The surface this binder covers on rubrerythrin from Anaeromonas (possibly a single domain of the protein) is mostly helical, with a strip of hydrophobic side chains bordered by charged ones, chiefly arginine and lysine. The binder is a helical minibinder of 65 residues. None of these designs has been made or tested, and all structures and effects on binding are computed predictions.

Target sequence: MGYTILDILDKLIQVEINIKNVYLEVAKITKFRRVNIVARILSKDKERHIEYYKEIREENSFELEEDIPFDIYDKISFLVNQFKTRIRIENFNTLDELLDYALEYEEMNKALLIDMQGRLLRKKEDNNTVAYKVLLEIIRERQKHISNIQNFIKPKNK

Starting binder sequence: MLRDLREIAREFSRRSEGLDDDEFVDLVDEFLDEIPSEYYFDFAFIVDNGGDIDDEALREYLRRR

The predicted pose of the binder on its target:
């Protein structure tokens, strides 16, 4: 059997699980209270994101079962795997270091999603598909996360 | 909404008084289990201000949100 958008969602879920576990381990190993607390909040937010992706997967299972050409899926899989190698546990000495790491992760994830969308949705009429709308919604949600983190990093002090 | 966040901030400030670090973290986890997820980063802002955030600081935060 071929690969579908649902298989891509499963890969995105696994990426979110990986980063959630990084934040949990950061909270466990840090000696800094602020890093501990914010890492816990970041982890809980990733848990929310995992549930969000699972809900999208469940609610759209019929509409997203269309096969993807294997060469496109293989390239997306490679890009996701390459992205996953950048997710690693670090010992953050300041809250700013943790938040810079989190922001970089979110920006790279967003860039990956946009790249995936471009590879999957090649025709103008594709803009009306559930797949297009799902991916666009996921990208918009990612942008909201970026904005939330940016607001936290750079309070109004300029 | 401002009223929702104000209530979260006041309740967190009241309950966080005098807690040691372990108790404080446990309280944060308890709040995260109870508040709507859309407020998680708003709550991070409240907690990072040590639970003594006032209405004016909260209004300023909400203006830029």

At the outset, the binder's second helix sets F24, V28 and L32 along the target's I37 and I41, while its D21, D29 and D33 form salt bridges with the target's R33, R40 and K44, respectively. The third helix brings Y40, F41 and A44 against a stretch of the target that includes I41, L42, D45, I149 and F152. Each step alters the binder and is compared with the baseline, the best design up to that point, which is replaced only when a variant beats it.

R64K opens the series and comes out level in the prediction. In the binder's fourth helix, R64 rests on the target's P155, whereas lysine keeps the positive charge but finds no steady partner. Since losing the contact has no evident cost, it probably contributes little.

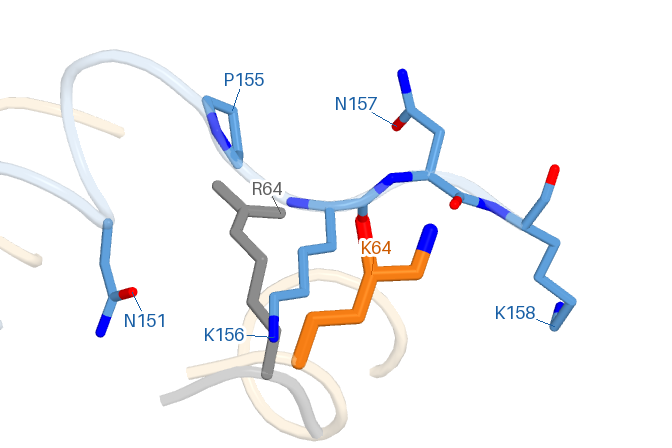
R64K near the target's P155, K156 and K158, with the old side chain in gray, the new one in orange and target residues in blue. In every panel, a dashed line is a polar contact in that particular model; the text counts only contacts that most of the models share.

With V28A, the prediction is again about even. Alanine is smaller than valine but still meets the target's I37 from the second helix, and the binder's D21 and V25 pick up packing against the target's R33 and N36. The position seems to tolerate a smaller side chain.

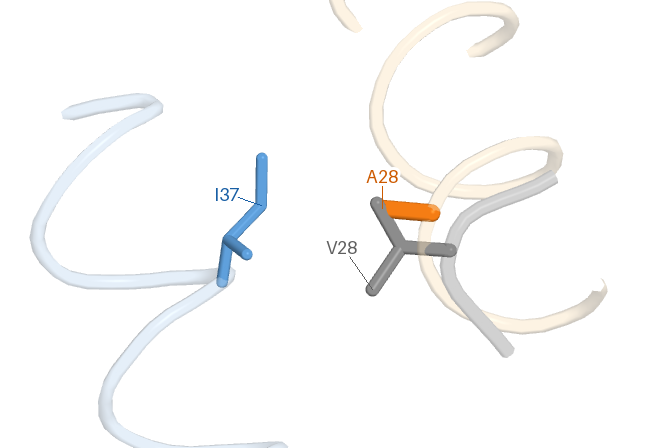
V28A beside the target's I37.

F41Y neither gains nor loses ground. From the third helix, the binder's F41 lies against the target's L42, D45, H145 and I149. Tyrosine keeps all of these, reaches the target's N148 and hydrogen bonds to its D45. A hydroxyl must give up water to make such a bond, which may be why the addition brings no net benefit.

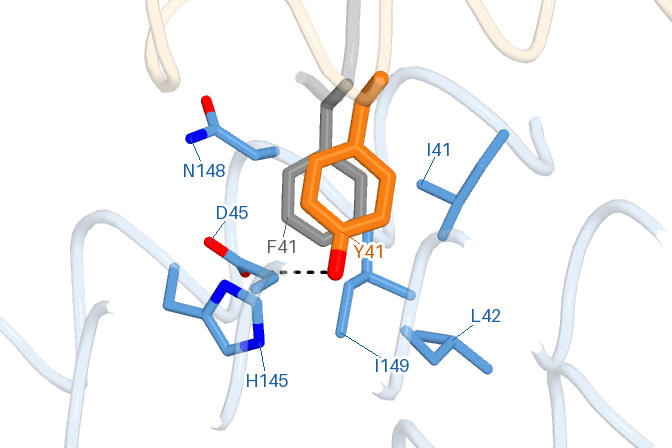
F41Y among the target's I41, L42, D45, H145, N148 and I149.

D4S leaves the prediction much where it was. This position in the binder's first helix has no steady contact with the target as either aspartate or serine, so the interface is little affected by the loss of its charge.

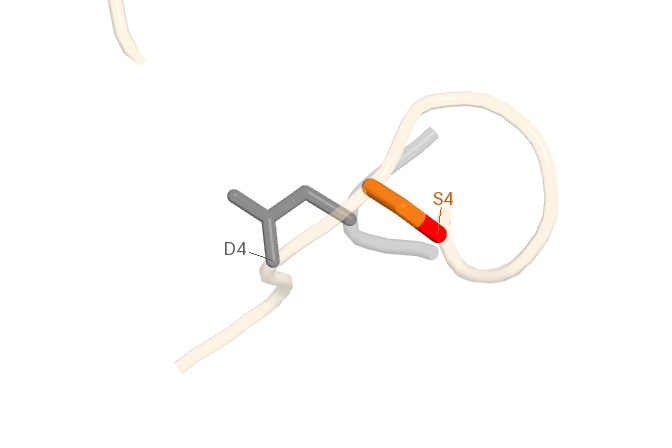
D4S, with no target residue close enough to be drawn.

D33R reverses a charge in the second helix and comes out on a par with the baseline. The salt bridge from the binder's D33 to the target's K44 disappears, and arginine makes no lasting contact in its place. Exposed ion pairs compete with water and often contribute little, as may be the case here. The starting design is still the baseline.

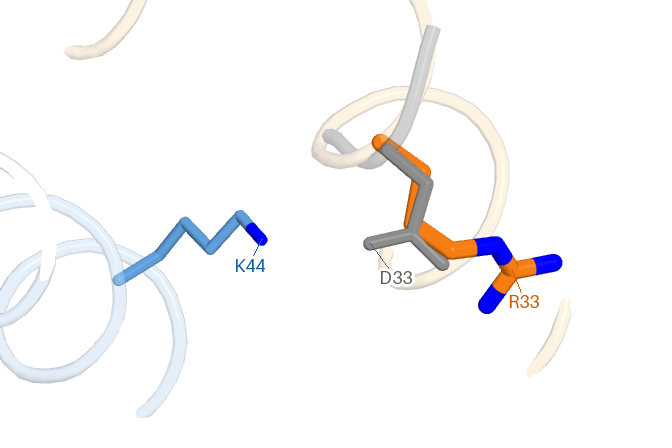
D33R next to the target's K44.

The pair L32I/R64Q comes out behind in the prediction. Isoleucine packs against the target's I41 and K44 just as leucine does, while glutamine only grazes the target's P155. Isoleucine branches close to the backbone, which could alter the fit or strain the second helix. The earlier tolerance of lysine at binder position 64 points suspicion toward L32I, but neither change is tested alone.

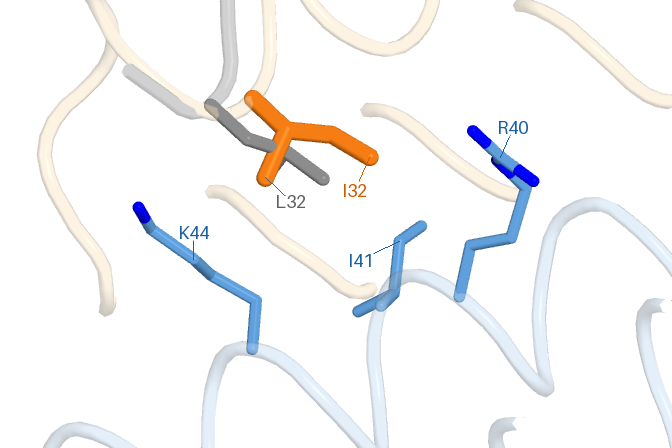
L32I against the target's R40, I41 and K44.

D29H/L32V also falls behind, and the binder is no longer placed on the target with any confidence. In the baseline, its D29 pairs with the target's R40 and its L32 lies on the target's I41 and K44. Histidine removes the negative charge and valine shortens the hydrophobic side chain. Either could matter, and without a reliable structure the new contacts cannot be read.

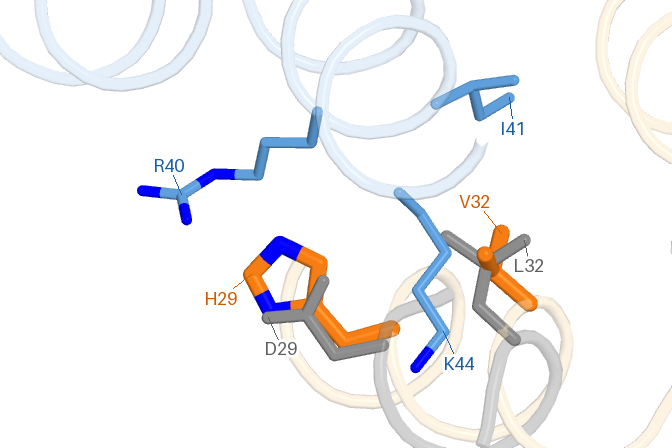
L32V and D29H near the target's R40, I41 and K44.

Y40L comes out about equal to the baseline. The binder's Y40, in the third helix, rests on the target's K44 and D45, and leucine keeps both while also reaching the target's I41. Nearby, the binder's L32 adds packing on the target's R40. The target's R48 loses its packing with the binder's S37 but gains hydrogen bonds to the backbone of binder residues L32 and I35. These exchanges appear to cancel, so the tyrosine ring looks dispensable.

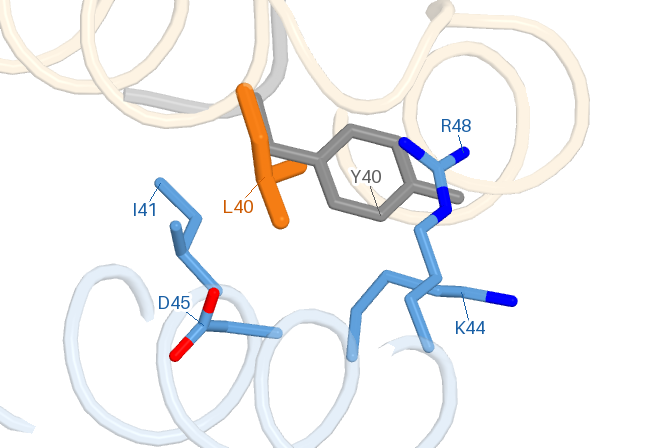
Y40L with the target's I41, K44, D45 and R48.

D21E/D29E comes out ahead in the prediction and becomes the baseline. Both changes lengthen an acidic side chain in the second helix by one carbon. The binder's E29 keeps the salt bridge to the target's R40, while its E21 packs against the target's R33 and no longer forms the bridge that aspartate did. Glutamate generally suits a helix better than aspartate and has more reach, which may help, though the gain cannot be assigned to either change.

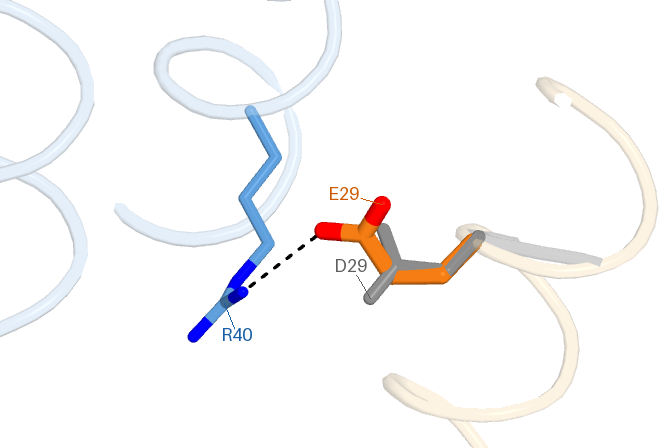
D29E facing the target's R40.

On this new baseline, V28I comes out behind. Isoleucine still packs on the target's I37, but the binder's E21 loses its contact with the target's R33. Alanine was tolerated here earlier and a larger residue is not, suggesting limited room: the extra carbon may push the second helix slightly away.

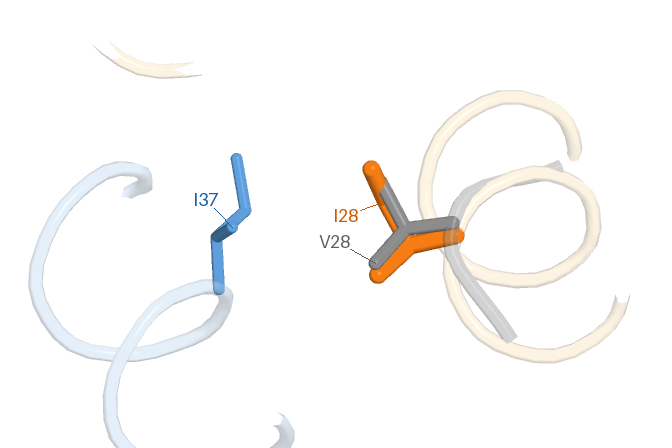
V28I beside the target's I37.

F41S puts the design far behind in the prediction. The phenylalanine it replaces covers the target's L42, D45, H145, N148 and I149, and with serine no dependable binding arrangement emerges. A small polar group cannot cover that largely nonpolar patch, so the ring is probably an anchor for the interface.

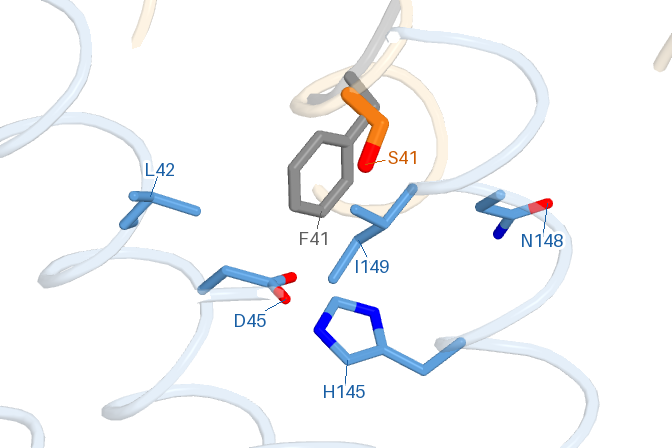
F41S with the target's L42, D45, H145, N148 and I149.

F41A trails the baseline too. Alanine only brushes the target's N148, the rest of the ring's packing is gone, and the binder shifts on the target. Because alanine is nonpolar and favors helices, the result suggests that this position needs bulk, which tyrosine preserved and serine did not.

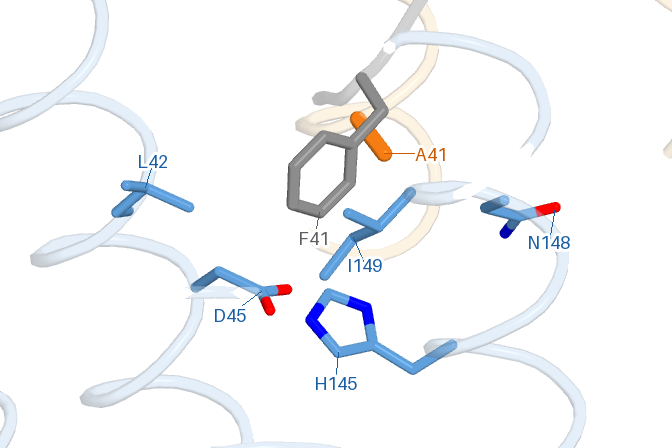
F41A with the target's L42, D45, H145, N148 and I149.

For F45L/E60I, the design comes out behind. In the baseline, the binder's F45 packs from the third helix onto the target's F152 and P155, whereas leucine makes only glancing contact with the target's F152 and K156. The binder's F41 also loses its packing on the target's D45. In the fourth helix, E60 hardly reaches the target's K158, and isoleucine has no steady partner. Losing the ring is a plausible cause, although E60I may contribute.

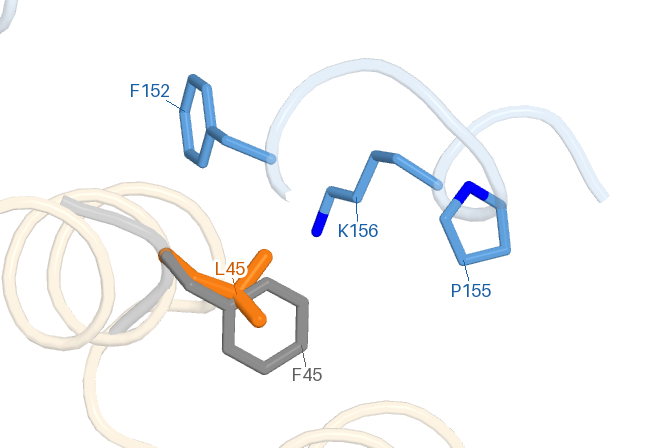
F45L near the target's F152, P155 and K156.

Y40H moves ahead in the prediction and is carried forward with D21E/D29E. Histidine packs on the target's I41, where tyrosine lay on its K44 and D45. Farther off, the binder's F12 in the first helix now meets the target's I37, and the backbone of its S16 and L19 hydrogen bonds to the target's R33. In exchange, the binder's E21, V25 and F41 lose packing on the target's R33, R40 and L42, respectively.

The compact ring may let the binder settle in a way that engages its first helix. Leucine also reached the target's I41 without any gain, so that contact alone is unlikely to be the reason.

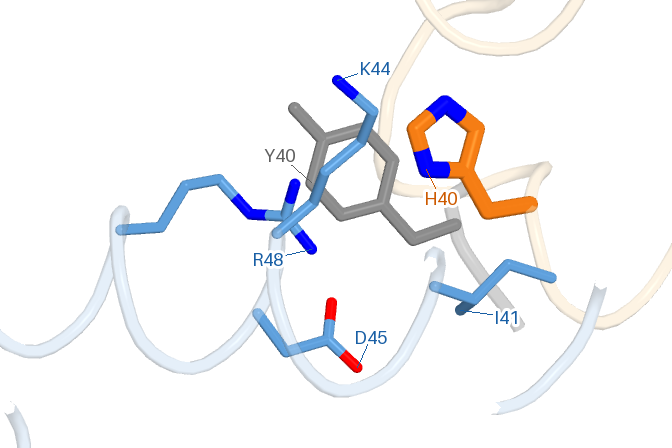
Y40H with the target's I41, K44, D45 and R48.

L19Y/H40F comes out behind this baseline. Phenylalanine leaves the target's I41 and returns to its K44 and D45, much as tyrosine sat. With tyrosine at position 19, in the loop after the binder's first helix, the backbone hydrogen bond to the target's R33 is lost. Features that arrived with histidine are thus undone, but the paired changes cannot be weighed separately.

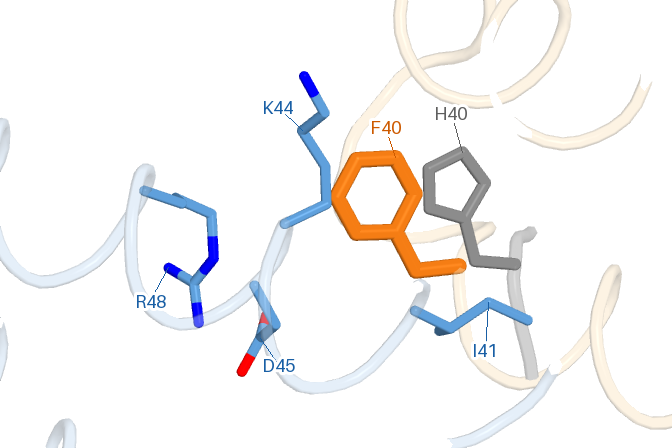
H40F with the target's I41, K44, D45 and R48.

F12I/S37E lands far behind in the prediction. Isoleucine loses the packing that the binder's F12 had on the target's I37. In the third helix, the binder's S37 packs against and hydrogen bonds to the target's R48; glutamate forms a salt bridge there instead, but also presses its negative charge close to the target's D45.

The binder's S16 and L19 lose their backbone bonds to the target's R33, and its F24 leaves the target's N36. A new bridge from the binder's E21 to the target's R33, and packing of its V25 on the target's N36 and R40, do not make up the difference. Lost packing and charge repulsion could both be at work.

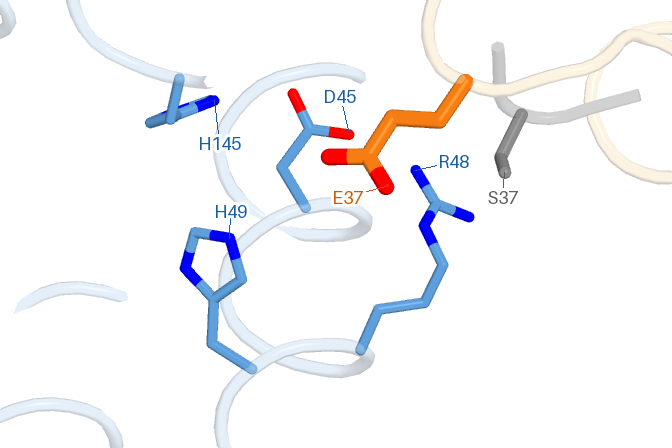
S37E among the target's D45, R48, H49 and H145.

With V25G, the design comes out ahead in the prediction and takes over as the baseline. In the second helix, valine and glycine alike make only faint contact with the target's N36 and R40, so the contacts do not explain the gain. Glycine usually destabilizes a helix, which makes this a poor result to generalize from.

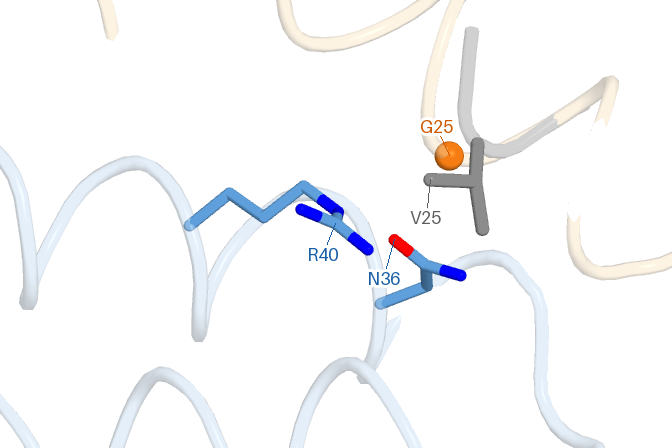
V25G near the target's N36 and R40.

F41W comes out even with the baseline, and phenylalanine stays. By now the binder's F41 packs on the target's I41, I149 and F152. Tryptophan keeps these, extends to the target's V38, L42, L99 and N148, and hydrogen bonds to its D45, while the binder's D48 loses packing on the target's R34. As with tyrosine, a larger ring fits, but its broader contact brings no predicted advantage.

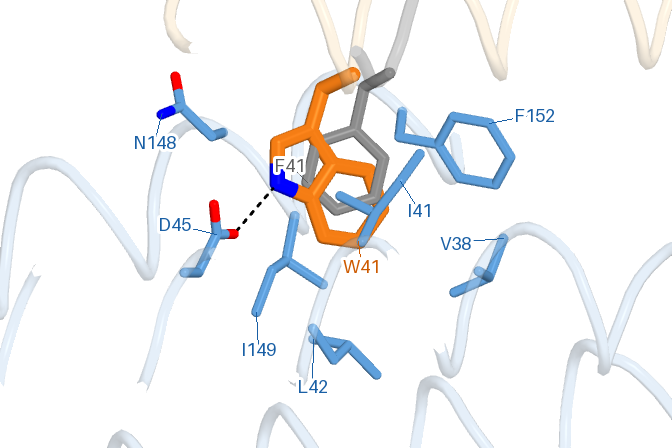
F41W among the target's V38, I41, L42, D45, N148, I149 and F152.

The best design overall carries D21E/V25G/D29E/Y40H. It comes out far ahead of the starting binder in the prediction, and its interface is modelled with confidence.

Final binder sequence: MLRDLREIAREFSRRSEGLDEDEFGDLVEEFLDEIPSEYHFDFAFIVDNGGDIDDEALREYLRRR

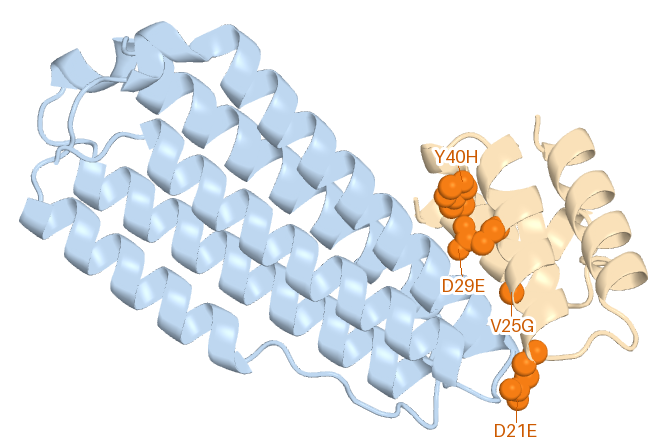
The whole final complex, with the target in pale blue, the binder in pale orange and the side chains that differ from the start as orange spheres.

For this target, the predictions most clearly favor an aromatic side chain at binder position 41, over the target's I41, I149 and F152. Phenylalanine is enough, tyrosine and tryptophan do about as well, and small residues fare badly. The target's I37 is covered by the binder's F12, F24 and V28, with position 28 best kept no larger than valine. The binder's L32 lies on the target's I41, and its A44 and F45 on the target's F152. F12, L32 and F45 look worth keeping, though they were only replaced in paired changes. Histidine is the favored residue of those tried at binder position 40, and glycine is preferred to valine at 25 for reasons that remain unclear.

Around this hydrophobic center, the favored design answers the target's positive charges with acids: E29 pairs with the target's R40 and K44, and D48 with its R34. The glutamates at binder positions 21 and 29 are supported as a pair, and the binder's backbone at S16 and L19 holds the target's R33. The binder's D33 and R64 touch the target but appear replaceable. The predictions argue against removing the ring at binder position 41 or crowding position 28 and, more tentatively, against putting isoleucine or valine at position 32 or an acid at position 37, close to the target's D45.